A nanobody against an actinomycete VapC family toxin

The surface this nanobody covers is built from helices, the edge of a strand and the loops between them, and it combines a cluster of acidic side chains with hydrophobic patches and exposed backbone. It belongs to a VapC family toxin from a type II toxin-antitoxin system of Actinomycetes. Every structure and outcome here is computed from a model of the interface, and none is measured.

The target sequence: MTSAFEPAHRWYLDTSAALKLFADEAESDALEQAILESSPQIFSSTLLETELRRVAVRHPEIAQSEISDFLQSIELVTLTQAAFRLAGQLPGATLRSLDALHLTAALLGGASAIVTYDRRLQAAARNMGLTALAPGQTQLP

The starting nanobody: EVQLVESGGGVVQPGGSLRLSCVASRITLNSPMMAWYRQTPGNQRDWLATIMLNRPNSYADSVKGRFTVSRDNAKNTVYLQMNSLRPEDTALYYCRDGKYGYWGQGTLVTVSS

Folding the sequences together gives this model.
């Protein structure tokens, strides 16, 4: 019944992108349209769980139950010891640890693109040959 | 084995209504974006509507005001309510789960006088 009729392509969402699906932010409509047009499988990692729950702590209007519902709605790959080891070895002397973990999770999870609105993470992804997407983000000259 | 099954298709006169269902086995239909599409004889698959988890649902211009999406989490089911049907709505209708990327097999809707 269900099938792999179309080749799977997978987009890894970091926290900045996940927030735009979760809440109304400036780029939320553009991200929605990009996902509808491309029909990717979307995923993230267990790092997202910590980061989103910290958002709800800082913003009491967001209930932890809403975060739990959203996290159950997307695939989360586990950050294993092997993932931490690989992330620690990524090239780039200025690459920060959390960005390295996101990139590693995207690569190990088979991402065809990383979706992030953090320009430093976009640049790091491109330097590693991973497509970086930020639908609706204003390009800098 | 994971399956998405659309149902509720059939033959209806212009101006009529149908409600399509999409039910899943072995996965929860709770993706942040669940969507309905249709495919016409030209092998085009057109987006119709999206059910959002925490944001308003969205609709293609061609169906705004006539089609409504909803979900019933207790029944693991997503619905497409189609009103004021027109002959150009004749198509094979699919649901898609954005979390796992599965498509259903489709349910045929025919609008004819």
């Amino acid at each position: 019944m269900t099938s792999a009729f179309e080749p799977a392509h997978r987009w890894y969402l970091d926290t900045s992108a996940a927030l735009k699906l979760f809440a109304d932010e400036a780029e939320s409509d553009a991200l929605e349209q990009a996902i509808l047009e491309s029909s990717p499988q979307i995923f993230s990692s267990t790092l997202l769980e910590t980061e989103l729950r910290r958002v709800a702590v800082r913003h009491p209007e967001i209930a932890q139950s809403e975060i739990s519902d959203f996290l159950q709605s997307i695939e989360l790959v586990t950050l294993t010891q092997a993932a931490f080891r690989l992330a620690g070895q990524l090239p780039g002397a200025t690459l920060r640890s959390l960005d390295a973990l996101h990139l590693t999770a995207a690569l190990l999870g088979g991402a065809s693109a990383i979706v992030t609105y953090d320009r430093r993470l976009q640049a790091a992804a491109r330097n590693m040959g991973l497509t970086a997407l930020a639908p609706g983000q204003t390009q800098l000259p | 084995e994971v399956q998405l099954v659309e149902s509720g298709g059939g033959v209806v006169q212009p101006g009529g209504s149908l409600r399509l269902s999409c039910v899943a086995s072995r996965i929860t239909l709770n993706s942040p974006m669940m969507a309905w599409y249709r495919q016409t004889p030209g092998n085009q698959r057109d987006w119709l509507a999206t059910i959002m988890l925490n944001r308003p649902n969205s609709y293609a211009d061609s169906v705004k005001g006539r089609f409504t999406v909803s979900r019933d989490n207790a029944k693991n089911t997503v619905y497409l309510q189609m009103n004021s049907l027109r002959p150009e709505d004749t198509a094979l209708y699919y649901c898609r789960d954005g979390k796992y990327g599965y498509w259903g097999q489709g349910t045929l809707v025919t609008v004819s006088s």

Residues are numbered sequentially along each chain, without an antibody numbering scheme. Mutations are always in the binder. Each design is made from, and compared with, the best one so far, called the reference.

The first design changes leucine 53 to isoleucine in CDR2, where the leucine lies against the target's Phe70. The mutation is predicted to be harmful and is dropped. The model cannot place this variant with confidence, so there are no new contacts to read. Branching closer to the backbone may suit the loop poorly.

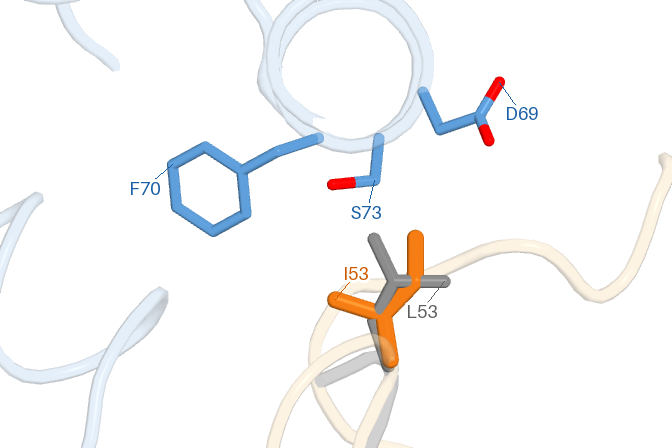
Leucine 53 to isoleucine near the target's Asp69, Phe70 and Ser73, with the old side chain gray, the new one orange and the target's residues blue. These views use one predicted model apiece and draw its polar contacts as dashes; only those that persist from model to model count as bonds in the text.

Next, serine 58 to phenylalanine in CDR2 is paired with tyrosine 100 to phenylalanine in CDR3. The serine hydrogen bonds to the target's Glu32, and the tyrosine's backbone to its Gln41. The pair is predicted to be harmful, leaving the reference as it is. No reliable pose emerges. Phenylalanine cannot replace the serine's hydrogen bond, which is a possible cause, but neither mutation is tested alone.

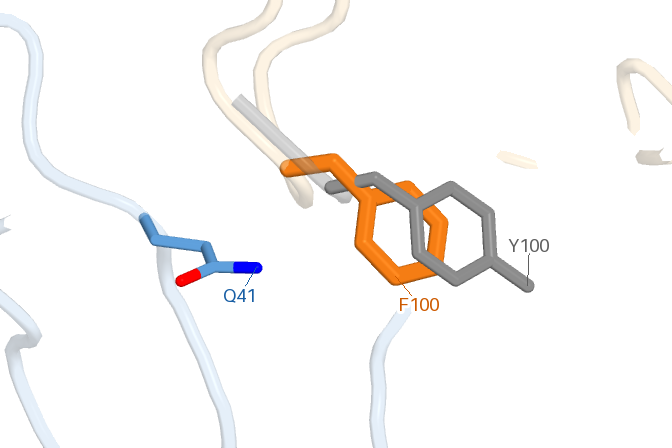
Tyrosine 100 to phenylalanine beside the target's Gln41, with the variant laid onto the reference pose.

Another design combines asparagine 30 to tryptophan with serine 58 to aspartate. Asn30, in CDR1, only grazes the target's Gln72 and Ser73, while Ser58 has its bond to Glu32. This combination is predicted to be harmful and is discarded. Its placement is also uncertain. An aspartate could be repelled by Glu32, though the bulky tryptophan may equally be responsible.

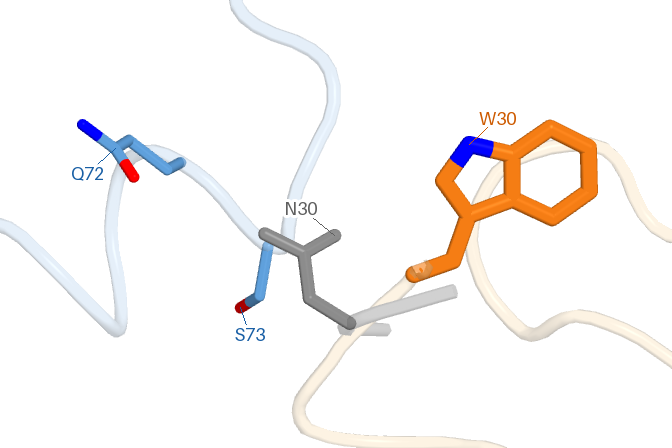
Asparagine 30 to tryptophan near the target's Gln72 and Ser73, superimposed on the reference pose.

Proline 56 to arginine in CDR2 comes together with glycine 101 to asparagine in CDR3. The proline has no lasting contact, and the glycine just brushes the target's Gln41. Together they are predicted to be helpful, and the design becomes the reference. Arg56 forms a salt bridge with the target's Asp29, and Asn101 hydrogen bonds to the backbone of its Ser39 and Pro40. The binder's Tyr37 and Arg96 lose their bonds to the target backbone. Giving two nearly idle positions polar partners seems to outweigh that cost, although the credit cannot be divided.

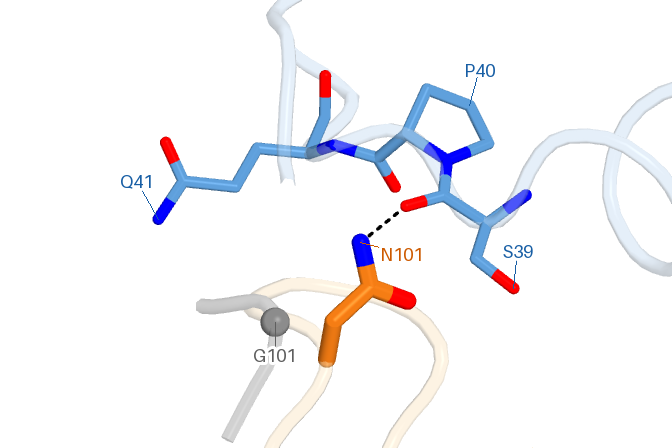
Glycine 101 to asparagine with the target's Ser39, Pro40 and Gln41.

The following design takes asparagine 54 to phenylalanine and glycine 98 to phenylalanine. Asn54, in CDR2, rests on the target's Phe22, and Gly98, in CDR3, hardly reaches its Pro40. The change is predicted to be helpful, and both mutations are kept. Phe54 now lies against the target's Phe22, Asp69 and Phe70, while Phe98 covers its Ile35 and Leu36. Elsewhere, the binder's Arg56 gains a salt bridge to Asp24, and its Asn101 loses the bond to Ser39. Both rings land on hydrophobic surface, so burying that surface is the likely source of their joint benefit.

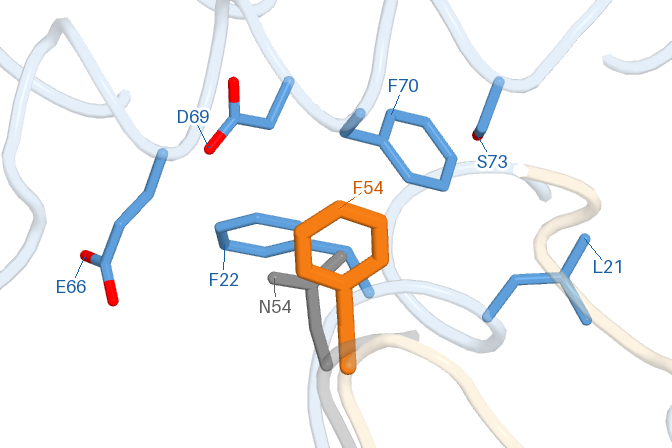
Asparagine 54 to phenylalanine among the target's Leu21, Phe22, Glu66, Asp69, Phe70 and Ser73.

Phenylalanine 98 to tyrosine then adds a hydroxyl to the ring that sits on the target's Ile35 and Leu36. It is predicted to be harmful, so phenylalanine stays. The tyrosine keeps Ile35 but trades Leu36 for Ser39. The hydroxyl, which finds no hydrogen bond, probably shifts the ring off part of the hydrophobic patch.

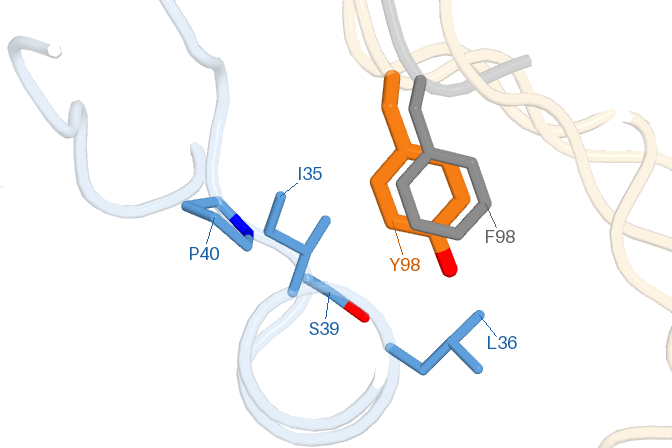
Phenylalanine 98 to tyrosine beside the target's Ile35, Leu36, Ser39 and Pro40.

Proline 32 to threonine in CDR1 is tried with leucine 53 to histidine. In the current reference, the proline contacts the target's Ser73 and Ile74, and the leucine only skims Ser73. The pair is predicted to be very harmful and is set aside. The model finds no dependable arrangement for the complex. Both replacements are more polar than the originals, but there are no contacts to show which one matters.

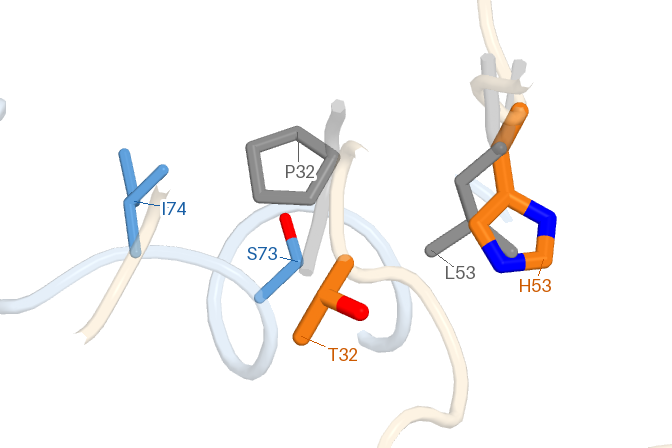
Proline 32 to threonine and leucine 53 to histidine near the target's Ser73 and Ile74, laid onto the reference pose.

Serine 58 to arginine, made alone, replaces the hydroxyl that bonds to the target's Glu32. This mutation is predicted to be helpful and enters the reference. Arg58 forms a salt bridge with Glu32 and lies along both that residue and Asp29. The binder's Phe54 also reaches the target's Glu66, while its Arg56 gives up the bridge to Asp24. A positive side chain plausibly suits this acidic helix, consistent with the poorer designs that carry phenylalanine or aspartate here.

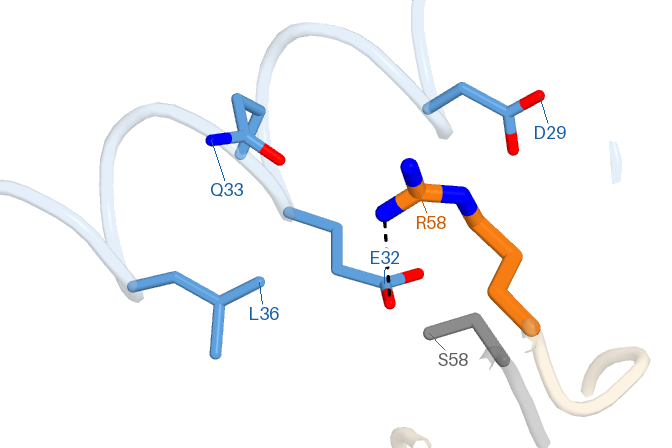
Serine 58 to arginine facing the target's Asp29, Glu32, Gln33 and Leu36.

Proline 32 to tyrosine puts a larger residue where the proline meets the target's Ser73 and Ile74. The result is predicted to be helpful, and the tyrosine is carried forward. Tyr32 holds both contacts, extends to the target's Leu21 and Ile42, and makes a backbone-to-backbone hydrogen bond with Ser73. The binder's Lys99 gains contacts with Gln41 and Ile74, and its Arg58 leaves Asp29. The ring appears to fill hydrophobic space beyond the reach of proline, which also lacks a backbone NH to donate.

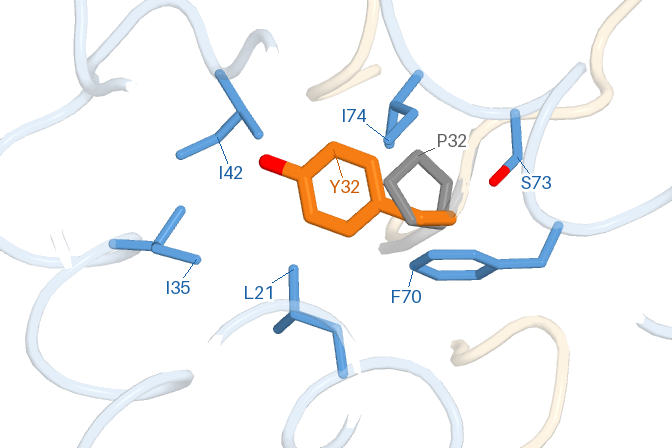
Proline 32 to tyrosine among the target's Leu21, Ile35, Ile42, Phe70, Ser73 and Ile74.

Phenylalanine 54 to isoleucine removes the ring that spans the target's Phe22, Glu66, Asp69 and Phe70. The swap is predicted to be harmless, but with no gain it is not kept. Ile54 retains Phe22 and Glu66, the binder's Leu53 takes over the contact with Asp69, and its Tyr32 stops leaning on Ser73. A smaller hydrophobic side chain therefore seems sufficient at position 54.

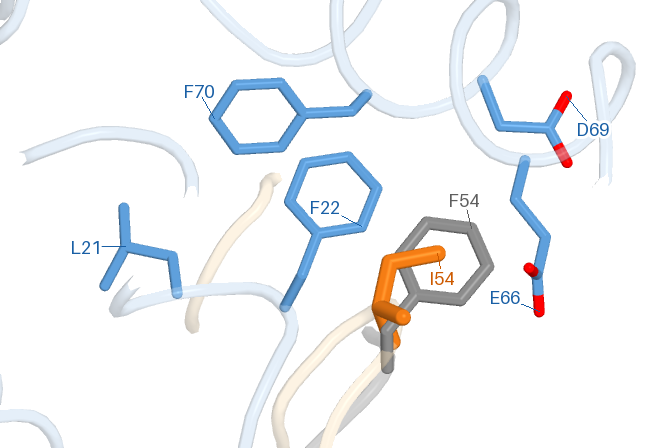
Phenylalanine 54 to isoleucine near the target's Leu21, Phe22, Glu66, Asp69 and Phe70.

Threonine 50 to arginine alters a CDR2 residue that touches and hydrogen bonds to the target's Glu32. Its effect is predicted to be neutral, and the reference stands. Arg50 bridges to the target's Asp29 and Glu32 and rests on Leu36. However, the binder's Arg58 moves from Glu32 to Asp29, and its Met33 loses Glu32. The new arginine probably competes for acidic partners that are already engaged.

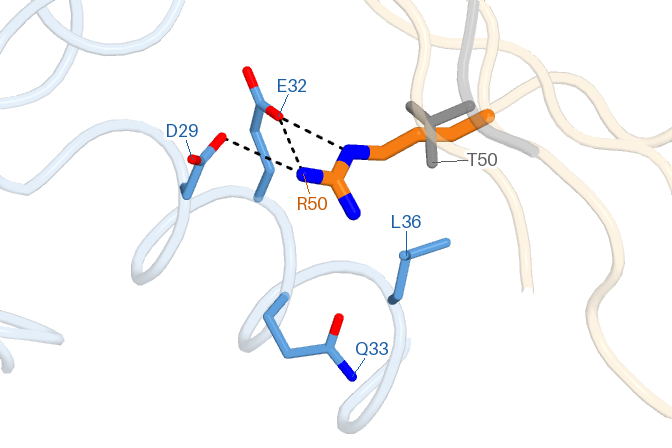
Threonine 50 to arginine with the target's Asp29, Glu32, Gln33 and Leu36.

In CDR3, lysine 99 to isoleucine replaces a residue that lies along the target's Ser73 and Ile74, hydrogen bonds to the backbone of Gln72, and bonds through its own backbone to Gln41. The mutation is predicted to be very harmful and is rejected. Ile99 keeps only the contact with Ser73. Lysine's long, flexible chain and terminal amine seem to be needed to span this site, and a short branched residue supplies neither.

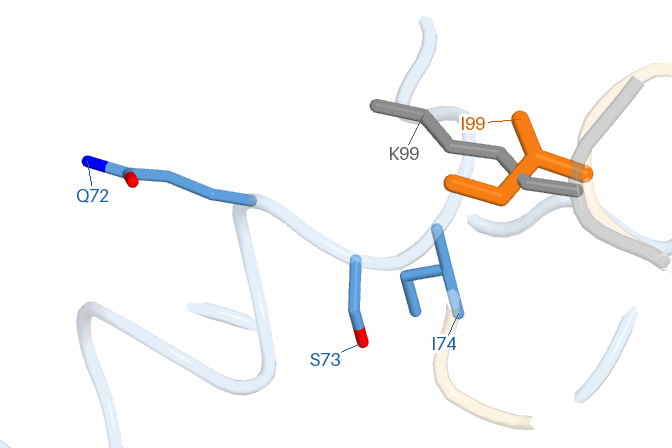
Lysine 99 to isoleucine beside the target's Gln72, Ser73 and Ile74.

Threonine 50 to asparagine offers a different polar group to the target's Glu32, the threonine's hydrogen bond partner. This is predicted to be harmless, and threonine remains. Asn50 preserves the bond and touches the target's Leu36, while the binder's Met33 and Arg58 no longer pack against Glu32. All three residues tried at position 50 make a polar contact with Glu32, which may be why they fare alike.

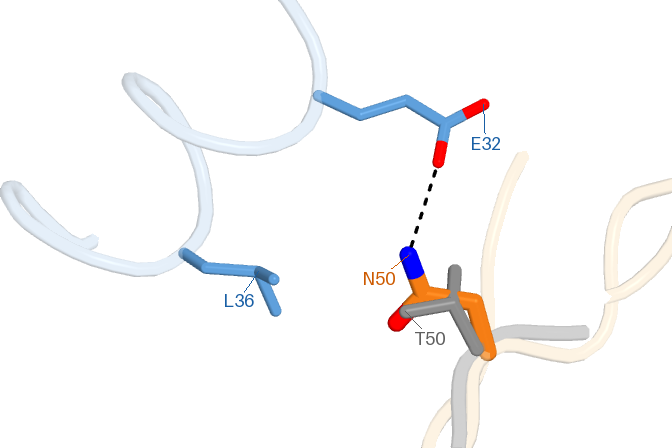
Threonine 50 to asparagine near the target's Glu32 and Leu36.

Arginine 58 to serine restores the starting residue in place of one that forms a salt bridge with the target's Glu32. The reversal is predicted to be harmless, though the reference keeps arginine. Ser58 hydrogen bonds to Glu32 as before. The arginine's earlier advantage may have depended on its contact with Asp29, lost when the binder's Tyr32 arrived, or may matter less in the improved interface.

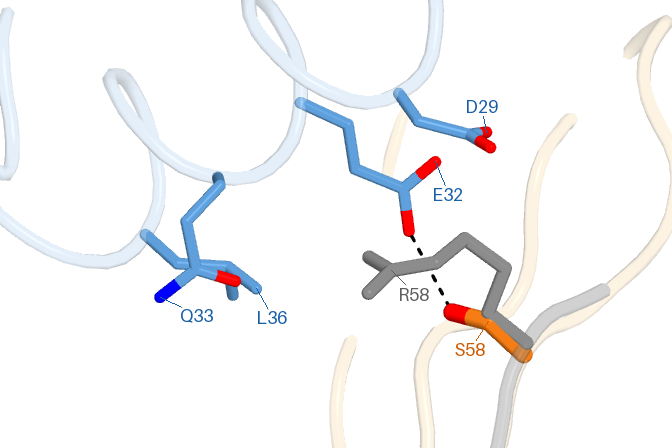
Arginine 58 to serine facing the target's Asp29, Glu32, Gln33 and Leu36.

Tyrosine 32 to leucine is combined with arginine 56 to leucine. The tyrosine contacts the target's Leu21, Ile42, Ser73 and Ile74, and the arginine pairs with its Asp29. This design is predicted to be very harmful, and neither mutation is retained. Leu32 keeps most contacts, including the backbone bond to Ser73, but exchanges Ile42 for Phe70. Leu56 has no stable partner, and the binder's Thr50 and Phe54 lose Glu32 and Glu66 respectively. A loosened hold of CDR2 on the acidic residues is a likely contributor, but the loss of the tyrosine ring cannot be separated from it.

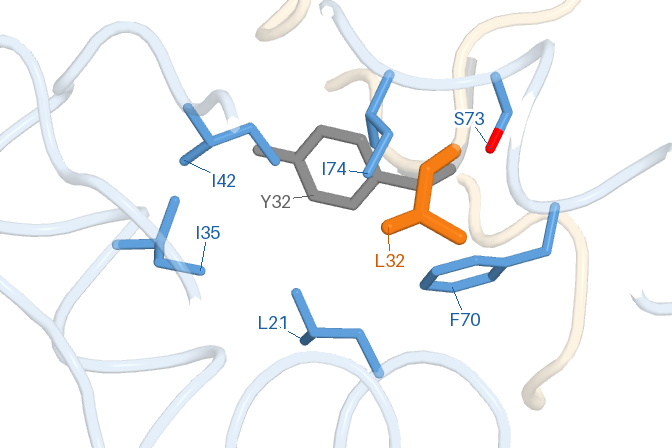
Tyrosine 32 to leucine among the target's Leu21, Ile35, Ile42, Phe70, Ser73 and Ile74.

Arginine 96 to proline changes the base of CDR3, where the arginine hydrogen bonds to the target's Ser39. It is predicted to be harmful and goes no further. Pro96 makes no steady contact. The binder's Tyr102 and Trp103 pick up the target's Thr2 and Ser3, but its Thr50 loses Glu32 and its Tyr32 no longer packs on Ser73. Beyond removing a hydrogen bond, proline may distort the loop and shift how the nanobody sits.

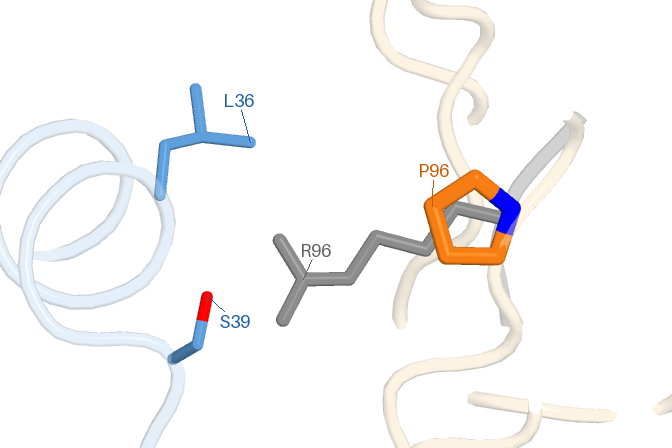
Arginine 96 to proline near the target's Leu36 and Ser39.

Phenylalanine 98 to isoleucine is made along with lysine 99 to phenylalanine. Phe98 covers the target's Ile35 and Leu36, and Lys99 runs along Ser73 and Ile74, with bonds to Gln41 and Gln72. The two together are predicted to be very harmful, so the reference is unchanged. Ile98 holds only Leu36. Phe99 spreads over the target's Leu21, Ile42, Phe70, Ser73 and Ile74 and forms a backbone bond with Ile42, but the lysine's bonds are gone, and the binder's Tyr32 loses Ile42 and Ser73. The new ring seems to crowd a site that the tyrosine already fills, although the smaller residue at position 98 may share the blame.

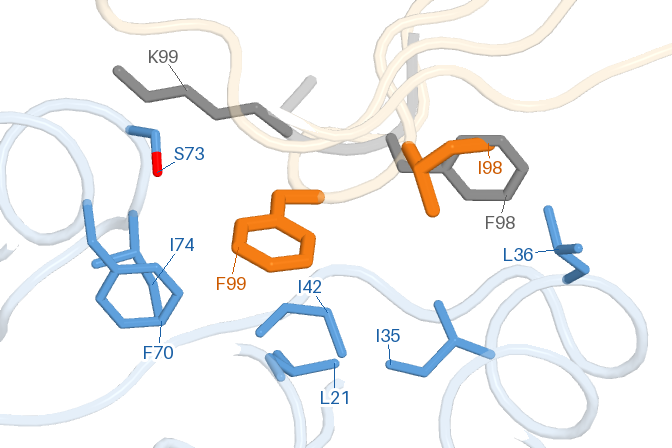
Lysine 99 to phenylalanine and phenylalanine 98 to isoleucine with the target's Leu21, Ile35, Leu36, Ile42, Phe70, Ser73 and Ile74.

The best design overall is the reference established by proline 32 to tyrosine. It differs from the start by Tyr32, Phe54, Arg56, Arg58, Phe98 and Asn101. Its interface is modelled with confidence, and it is predicted to bind far better than the starting nanobody.

Its sequence: EVQLVESGGGVVQPGGSLRLSCVASRITLNSYMMAWYRQTPGNQRDWLATIMLFRRNRYADSVKGRFTVSRDNAKNTVYLQMNSLRPEDTALYYCRDFKYNYWGQGTLVTVSS

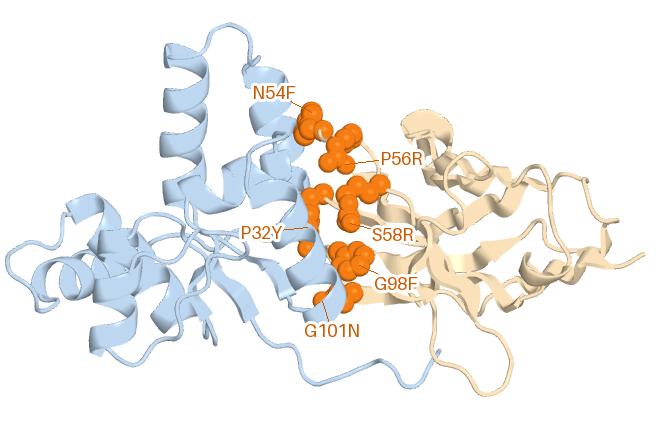
The final complex, with the target pale blue, the binder pale orange and the side chains that differ from the start as orange spheres.

Against this target, the predictions favor positive charge over the acidic cluster and hydrophobic side chains on the patches around it. The binder's Arg55, never varied, bridges the target's Asp24, Asp29 and Glu32, and its Arg56 reinforces Asp29. Binder positions 50 and 58 appear to need only a polar partner for Glu32, and a further arginine at position 50 adds nothing. For packing, the predictions favor the binder's Tyr32 against Leu21, Ile42 and Ile74, its Phe98 alongside Met33 on Ile35 and Leu36, and phenylalanine or isoleucine at its position 54 on Phe22. The target's exposed backbone and small polar groups are served by the binder's Lys99 at Gln41 and Gln72, Arg96 at Ser39 and Asn101 at Pro40.

The predictions argue most strongly against a hydrophobic replacement for the binder's Lys99, and also against tyrosine at its position 98, proline at 96 and isoleucine at 53. Less certainly, since the evidence comes from paired mutations, they disfavor phenylalanine or aspartate at binder position 58, leucines at 32 and 56, and threonine at 32 with histidine at 53. New contacts tend to pay off in the model when they reach unused surface, and seldom when they take over the partners of a neighboring residue.